The target is CoA pyrophosphatase from a Planctomycetota bacterium, possibly a single domain of the protein.

Target sequence: MALTPEELAFTELGDRLRGLARRRSRAELRPAAVLVPLSWRSGDLWVTLIRRPGSMTSHSGQVACPGGRVDPGETSREAALRETHEELGIPAQSVEVLGPLHDVEVLVSGHVVTPWVARIPPDLELAPNPDEVERVFAVPLAALADPAQGRFRLEELKHAGKRYQVPYWNYADEVIWGATGRMLLDLLRVLERAPTARS

Starting binder sequence: MSKKEFDLENMSLEEKIKLLREYAERIGSSELEILANAQAMIPKEEKDKKPPEEVFEQAVDLALQFYEKELKKEQ

Folding the sequences together gives this model.
């Protein structure tokens, strides 16, 4: 039986992740992990993201992948699955882990985050934990890959005479940048779908 | 304030930290979380070549430039 477009997409992604020459991290950083949950919807891959709760205000919090710190005796893969279940109610048996992306070092807090790319069913009923999640939303990778103004920006920032191009997305009134932005850009690069900024 | 452009090259670190605190309060986050996100944008090769205090200062500058852009978006 021939593979469907969905099966081809996930098979090719898994193959590319297995072939990825991963940037790995220093052993002294404390481990954390996130899940990058992908579902097949409307002919494309969609990533599920969360906005963490703000402190005293009702509006804010950072956009993130579900995840958290790795507990003693746990692998980063296990932590990603456990935290995703705690935060979104996604049972580990519904998740097909495809492979990790590059580690993201967070030196200011002494952590390293391993992002685990995974397939989830598109019709999965989520149960967001309001203590951990203010909003859940999904983003089509086509929207992240689109170079058009207003969604993707490669912002030029400056420090000590050097210039830095920082990926930045707007989607459904959410801002995606920082560690999450890096992880999504790395995913898009693996898929050879990374956007290019207009000059 | 939302129309102010930050003069980061002429601000002291203390002044920058006050702005970063303002940003954290505005979005219901913490200074550490914001800095972690800004630091994640710096290439690993670059971070490996400089002392942690320089990475910290760079992260502050990047975070405040992002804050400035967020303020302009609200107009």
């Amino acid at each position: 039986m021939a593979l469907t477009p969905e099966e081809l997409a996930f098979t090719e992604l898994g193959d590319r992740l297995r072939g990825l020459a991963r940037r790995r991290s220093r052993a002294e950083l404390r481990p954390a992990a996130v899940l990058v949950p992908l579902s097949w919807r409307s002919g494309d891959l969609w990533v599920t993201l969360i906005r963490r709760p703000g402190s005293m205000t009702s509006h804010s919090g950072q956009v993130a992948c579900p995840g958290g710190r790795v507990d003693p005796g746990e692998t980063s893969r296990e932590a990603a699955l456990r935290e995703t279940h705690e935060e979104l109610g996604i049972p580990a048996q519904s998740v097909e882990v495809l492979g990790p992306l590059h580690d993201v070092e967070v030196l200011v807090s002494g952590h390293v985050v391993t992002p685990w790319v995974a397939r989830i069913p598109p019709d999965l009923e989520l149960a967001p934990n309001p203590d951990e999640v203010e909003r859940v939303f999904a983003v089509p990778l086509a929207a992240l890959a689109d170079p058009a103004q207003g969604r993707f920006r490669l912002e030029e920032l400056k420090h000590a005479g050097k210039r830095y191009q920082v990926p930045y997305w707007n989607y459904a009134d959410e801002v995606i940048w920082g560690a999450t932005g890096r992880m999504l850009l790395d995913l898009l690069r693996v898929l050879e779908r990374a956007p290019t900024a207009r000059s | 304030m939302s129309k102010k452009e930050f003069d980061l090259e002429n601000m002291s670190l203390e002044e920058k930290i006050k702005l970063l605190r303002e940003y954290a309060e505005r979005i219901g986050s913490s200074e550490l979380e914001i800095l972690a996100n800004a630091q994640a944008m710096i290439p690993k090769e670059e971070k490996d070549k400089k002392p942690p205090e320089e990475v910290f200062e760079q992260a502050v500058d990047l975070a405040l430039q992002f804050y400035e852009k967020e303020l302009k978006k609200e107009q």

All structures and effects on binding described here were computed, and none was measured in an experiment.

The first design changed the binder's Glu9 to Asp, and computed binding stayed about level. This loop residue made no lasting contact with the target in either form, so shortening the acidic side chain presumably mattered little. The binder's Ala38 slipped away from the target's Trp177 at no apparent cost. The starting sequence remained the current lead.

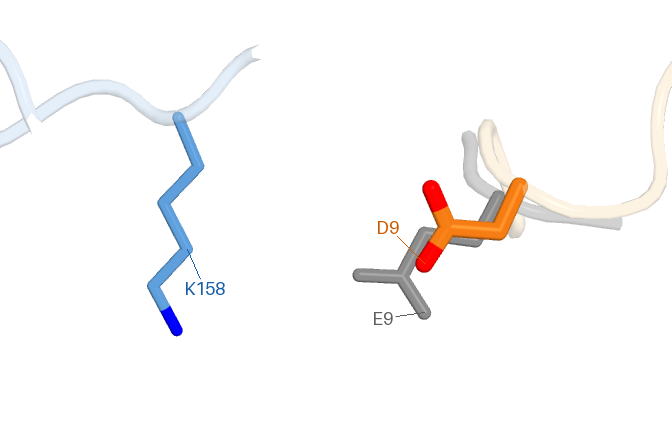
Glu9 to Asp with the target's Lys158, showing the old side chain in gray, the new one in orange and target residues in blue. Throughout, dashed lines are the polar contacts of just the one model drawn; the description keeps to bonds found in a majority of the models.

Changing Lys47 to Leu, in the binder's third helix, raised computed binding. The lysine had lain against the target's Leu107 and hydrogen-bonded to the backbone of Glu105. Leucine gave up that bond but stayed against Leu107, and its own backbone formed a hydrogen bond with the target's Arg26. A nonpolar side chain probably made a better partner for Leu107, and it also removed a positive charge from the neighborhood of the arginine. This design became the current lead.

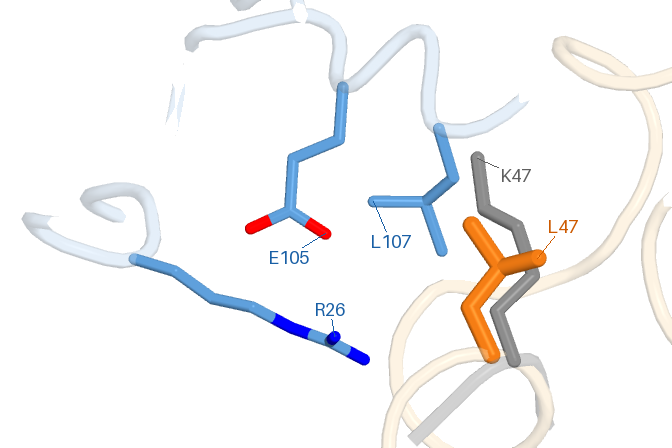
Lys47 to Leu, with the target's Arg26, Glu105 and Leu107.

With Leu62 changed to Phe in the binder's fourth helix, computed binding rose sharply. Leucine had rested on the target's Leu157, whereas the phenyl ring reached both Leu157 and Tyr164. A turn along the helix, the binder's Phe66 settled against Leu157 and Val166, while its Lys69 left Leu157. The larger, flatter side chain seems to have filled this hydrophobic patch more completely. Phe62 joined Leu47 in the current lead.

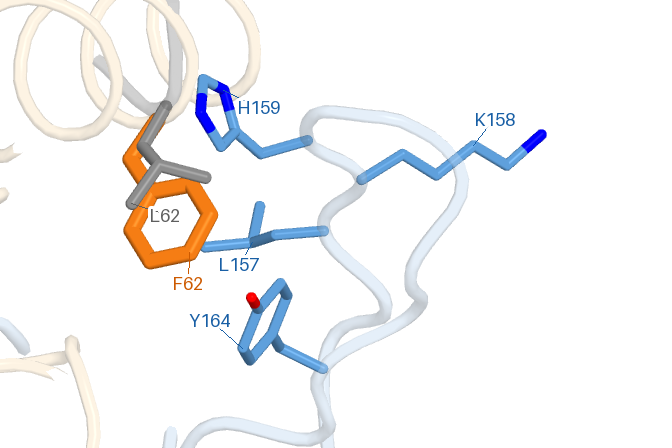
Leu62 to Phe, with the target's Leu157, Lys158, His159 and Tyr164.

Glu57 to Thr, in the same helix, made little difference to computed binding. Both side chains only grazed the target's His159, which suggests that neither charge nor length counted for much at this edge of the interface. The current lead kept its glutamate.

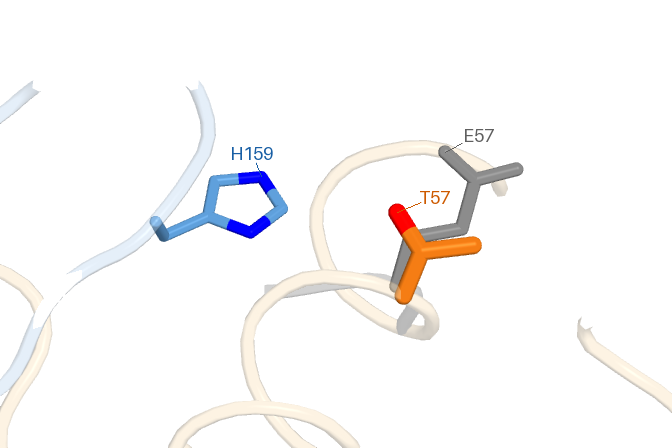
Glu57 to Thr, with the target's His159.

Computed binding fell when the binder's Glu46 was changed to Phe. In the current lead, this third-helix glutamate formed a salt bridge with the target's Lys162 and both leaned on and hydrogen-bonded to Tyr164. Phenylalanine still lay against the tyrosine but could supply neither polar interaction. Ring contact alone was evidently a poor exchange for a well-placed carboxylate, and the change was dropped.

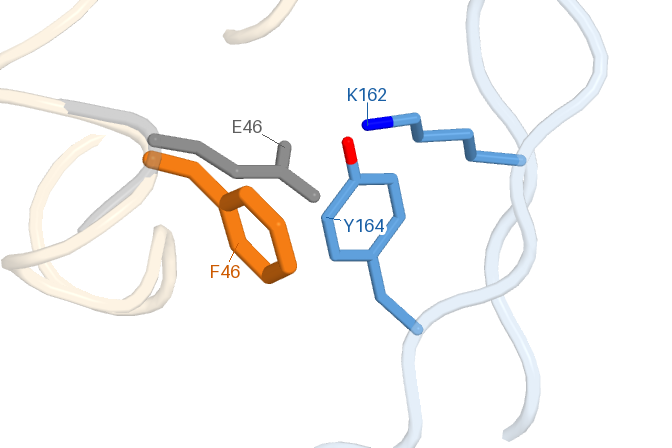
Glu46 to Phe, with the target's Lys162 and Tyr164.

The next design changed Gln58 to Trp in the binder's fourth helix, and computed binding went down. Glutamine had sat against the target's His159 while hydrogen-bonding to Tyr164. Tryptophan touched both residues but made no such bond, and the binder's Glu46 lost its own hold on Tyr164. The bulky indole appears to have disturbed the polar arrangement around that tyrosine, so Gln58 stayed.

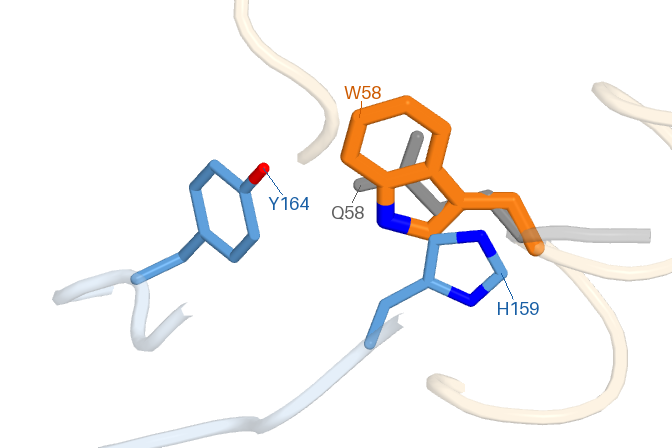
Gln58 to Trp, with the target's His159 and Tyr164.

Glu46 to Tyr lowered computed binding. Like phenylalanine, tyrosine rested against the target's Tyr164, and its hydroxyl restored neither the hydrogen bond there nor the salt bridge to Lys162. With either ring, the binder's Glu33 also parted from the target's Gln62. Together the two designs suggested that position 46 needed the charge and hydrogen bonding of glutamate, which was retained.

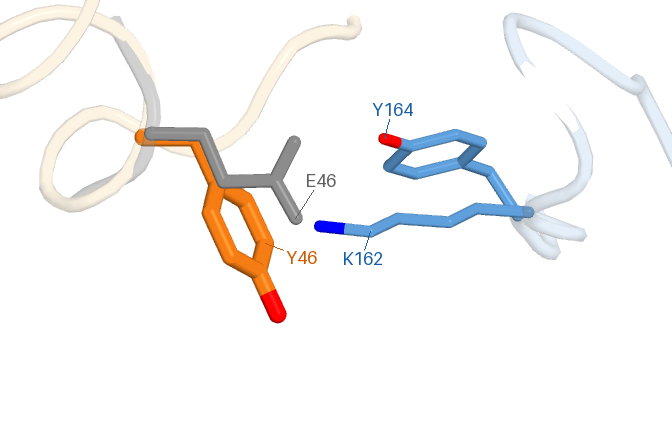
Glu46 to Tyr, with the target's Lys162 and Tyr164.

When Gln39 in the binder's second helix was changed to Tyr, computed binding dropped steeply. The glutamine had hydrogen-bonded to the target's backbone at Glu105, Leu107 and Val108, while nestling against Val106, Leu107 and Val108. Tyrosine kept only the nonpolar contact with the last two. An amide can both donate and accept hydrogen bonds, which suits an exposed stretch of main chain, and a rigid ring probably could not reproduce that geometry. The current lead was unchanged.

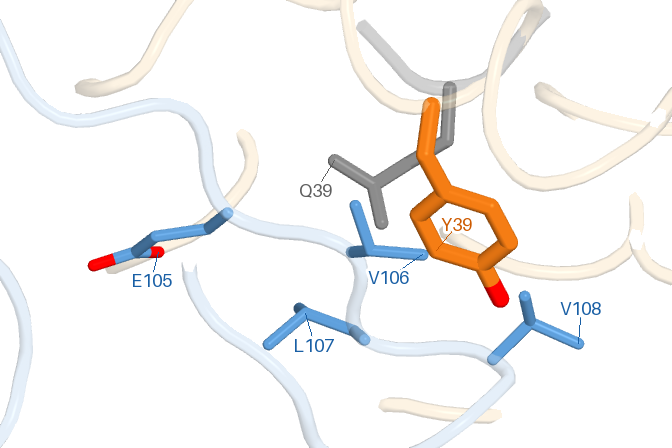
Gln39 to Tyr, with the target's Glu105, Val106, Leu107 and Val108.

Changing Glu70 to Gln, toward the end of the binder's fourth helix, increased computed binding. The glutamate had no persistent contact, and the glutamine merely brushed the target's Glu155, Tyr168 and Val175. More happened around it: the binder's Phe66 shifted from Leu157 and Val166 toward Glu155 and Val175, and its Ala40 met the target's Gly178. Removing a negative charge near Glu155 may have let the helix seat more comfortably. Gln70 was carried into the current lead alongside Leu47 and Phe62.

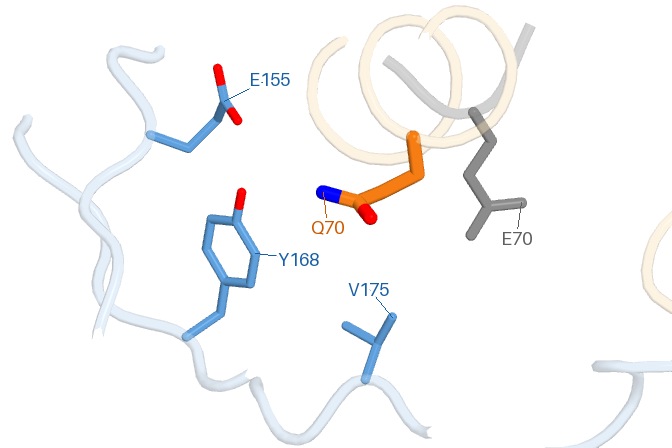
Glu70 to Gln, with the target's Glu155, Tyr168 and Val175.

Lys73 to Glu, a turn farther along that helix, brought computed binding down. The lysine had formed a salt bridge with the target's Glu155 and a hydrogen bond with Tyr168. Glutamate lost both and was left skimming the tyrosine, while the binder's Phe66 drew back from Glu155. As at position 70, an acid seemed unwelcome near this target carboxylate, and the lysine was kept.

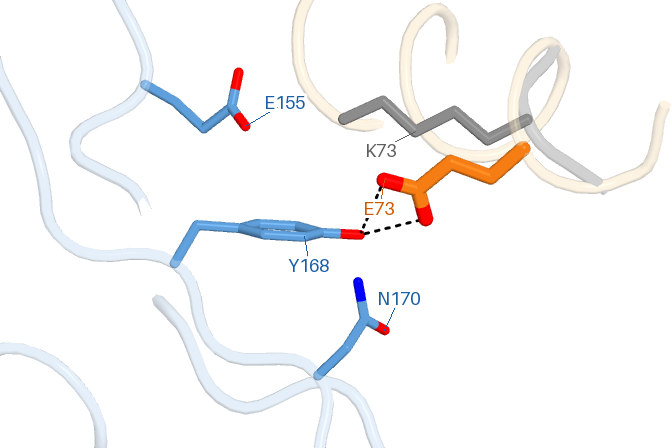
Lys73 to Glu, with the target's Glu155, Tyr168 and Asn170.

Computed binding declined with the change of the binder's Gln58 to Val. Valine still touched the target's His159, but its short, nonpolar side chain could not hydrogen-bond to Tyr164. Since both a larger and a smaller replacement had lost that bond and fared worse, the glutamine's value probably lay in placing a polar group at the right distance. It stayed in the current lead.

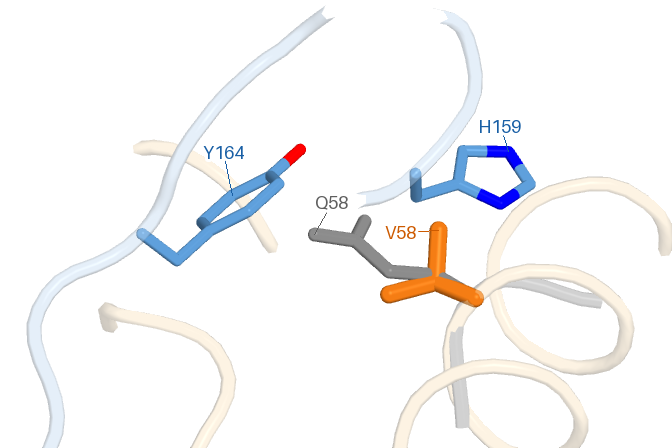
Gln58 to Val, with the target's His159 and Tyr164.

Ile27 to Val, in the binder's first helix, reduced computed binding. Isoleucine had made only glancing contact with the target's Ser60, Gly61 and Gln62, and the valine's backbone actually gained a hydrogen bond to Ser60. These local contacts did not explain the decline, although farther away the binder's Ala40 and Met41 lost touch with the target's Gly178 and Trp177, respectively. The change was not kept.

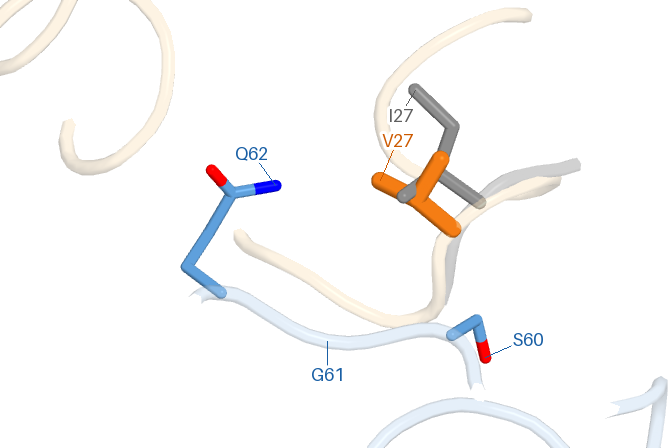
Ile27 to Val, with the target's Ser60, Gly61 and Gln62.

Another design changed Phe66 to Glu in the binder's fourth helix, and computed binding decreased. The ring had been bedded among the target's Glu155, Tyr168, Val175 and Trp177. Glutamate stayed against Trp177 and found a hydrogen bond to Tyr168, but covered less of the patch, and the binder's neighboring Tyr67 lost its hydrogen bonds to the target's Gln62 and Trp177. A largely hydrophobic site bordered by an acid was likely a poor home for a carboxylate. Phe66 was retained.

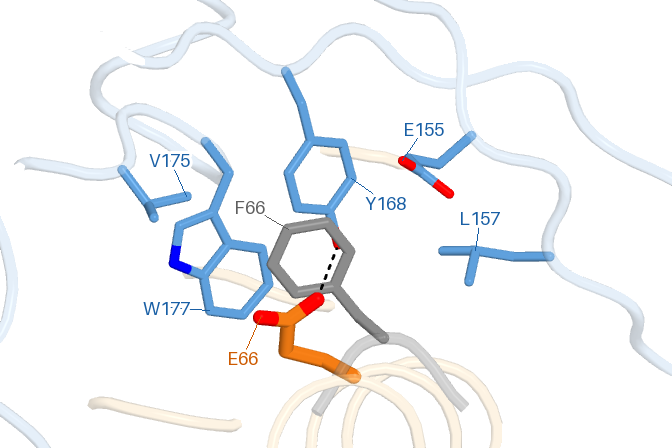
Phe66 to Glu, with the target's Glu155, Leu157, Tyr168, Val175 and Trp177.

Glu33 to Tyr, in the binder's second helix, sent computed binding down. The glutamate had lain against the target's Gln62, whereas tyrosine found no stable partner. The binder's Tyr67 also lost its hydrogen bond to that glutamine, and its Phe66 loosened from the target's Glu155 and Val175. The flexible glutamate may have helped hold this part of the interface together, and the current lead kept it.

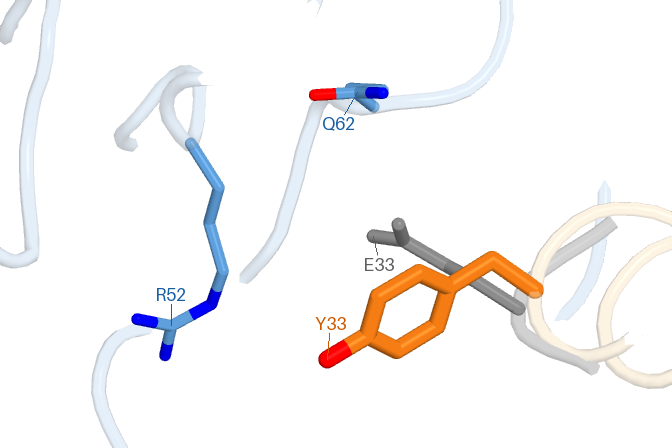
Glu33 to Tyr, with the target's Arg52 and Gln62.

With the binder's Leu47 changed to Glu, computed binding went down. Glutamate still lay against the target's Leu107, but it brought a negative charge close to Glu105, and the backbone hydrogen bond to the target's Arg26 disappeared. Leucine had now outdone both a basic and an acidic residue. That pointed to a preference for an uncharged, hydrophobic side chain here, and Leu47 remained.

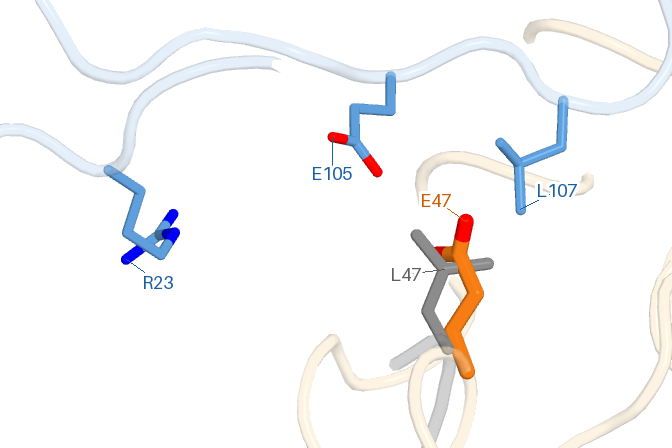
Leu47 to Glu, with the target's Arg23, Glu105 and Leu107.

Changing Met41 to Asp in the binder's second helix caused a large fall in computed binding. Methionine had reached in among the target's Val166, Pro167, Trp177, Gly178 and Arg182. The aspartate design could not be placed on the target with confidence, so nothing reliable could be said about its contacts. A short, charged side chain would presumably leave this mostly nonpolar pocket unfilled and be costly to bury, even with an arginine nearby. The methionine stayed.

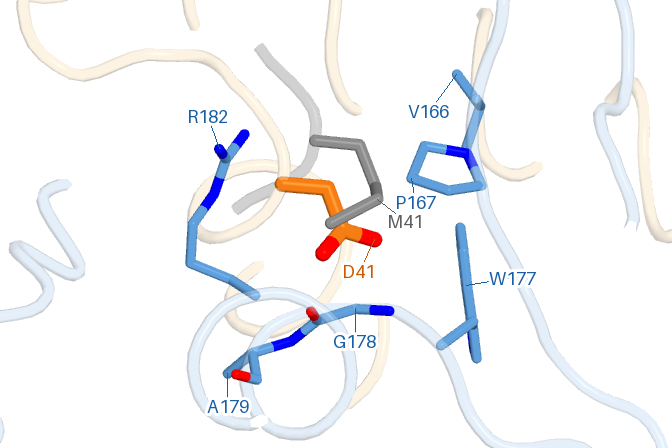
Met41 to Asp, with the variant laid onto the earlier design's pose among the target's Val166, Pro167, Trp177, Gly178, Ala179 and Arg182.

Gln39 to Ile cut computed binding severely. Like tyrosine at this binder position, isoleucine stayed against the target's Leu107 and Val108 but lost Val106 and the hydrogen bonds to the main chain. Two quite different shapes had thus given the same result, implying that the glutamine's amide mattered far more than hydrophobic contact with this stretch. The change was discarded.

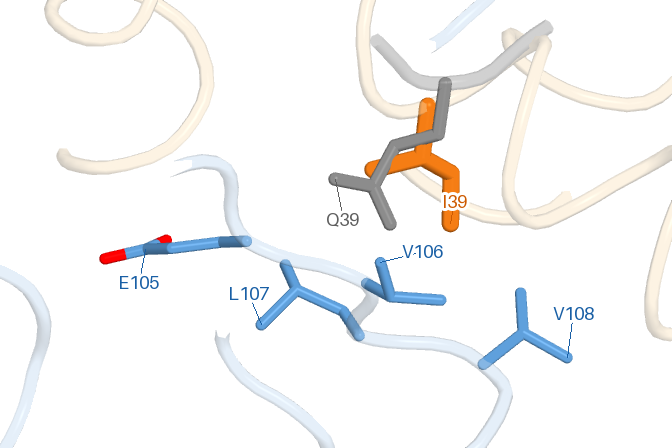
Gln39 to Ile, with the target's Glu105, Val106, Leu107 and Val108.

Computed binding went down when Ile42, in the loop after the binder's second helix, was changed to Trp. Isoleucine had scarcely reached the target's Arg182, while tryptophan lay against Tyr164. That new contact came with losses nearby, as the binder's Asn37, Ala40 and Met41 left the target's Trp177, Gly178 and Pro167, respectively. The large ring may have nudged the second helix out of its seat, and Ile42 was kept.

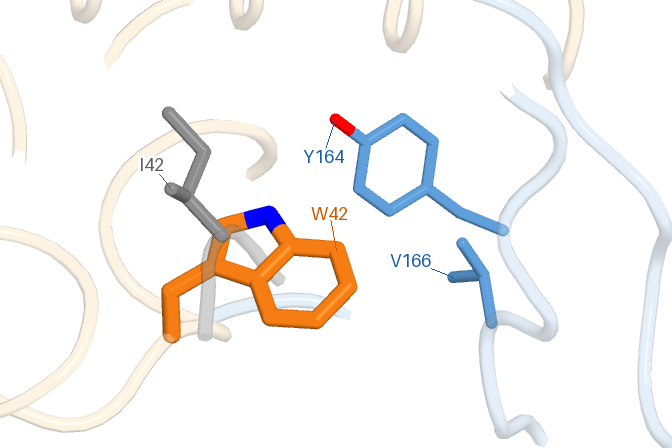
Ile42 to Trp, with the target's Tyr164 and Val166.

The best design overall combined Lys47 to Leu, Leu62 to Phe and Glu70 to Gln. Its computed binding was far above that of the starting sequence, and its interface was predicted with confidence.

Final binder sequence: MSKKEFDLENMSLEEKIKLLREYAERIGSSELEILANAQAMIPKEELDKKPPEEVFEQAVDFALQFYEKQLKKEQ

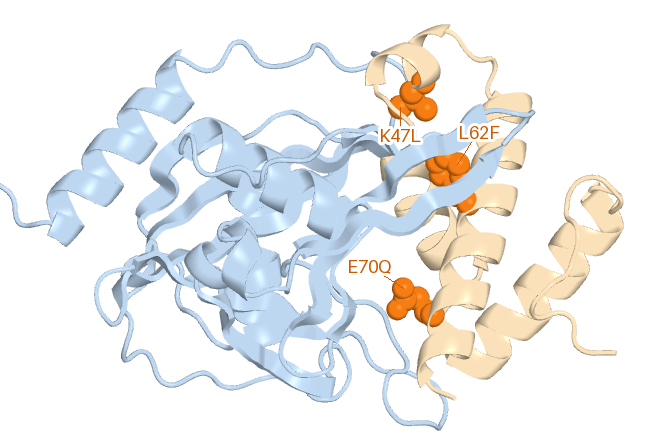
The whole final complex, with the target in pale blue, the binder in pale orange and the side chains that differ from the start as orange spheres.

For this target, the predictions favored a binder anchored by its second helix, with an amide at position 39 bonding to the target's main chain from Glu105 to Val108, and a long, nonpolar side chain at 41 in the pocket by Val166, Pro167 and Trp177. The binder's Asn37 and Tyr67 added hydrogen bonds to the target's Gln62, though neither was varied. Hydrophobic cover was favored at three more binder positions: leucine at 47 against the target's Leu107, phenylalanine at 62 across Leu157 and Tyr164, and phenylalanine at 66 among Tyr168, Val175 and Trp177.

Around these, the predictions favored matched polar partners: glutamate at 46 for the target's Lys162 and Tyr164, glutamine at 58 for Tyr164, and lysine at 73 with a neutral residue at 70 near Glu155. Positions 9 and 57 tolerated the changes tried, while 27 did better with isoleucine than valine. The things to avoid, by these predictions, were acids in the hydrophobic sites or facing the target's Glu105 and Glu155, extra aromatic bulk at 33 and 42, and any exchange of the side-chain hydrogen bonds at 39, 46 and 58 for nonpolar contact alone.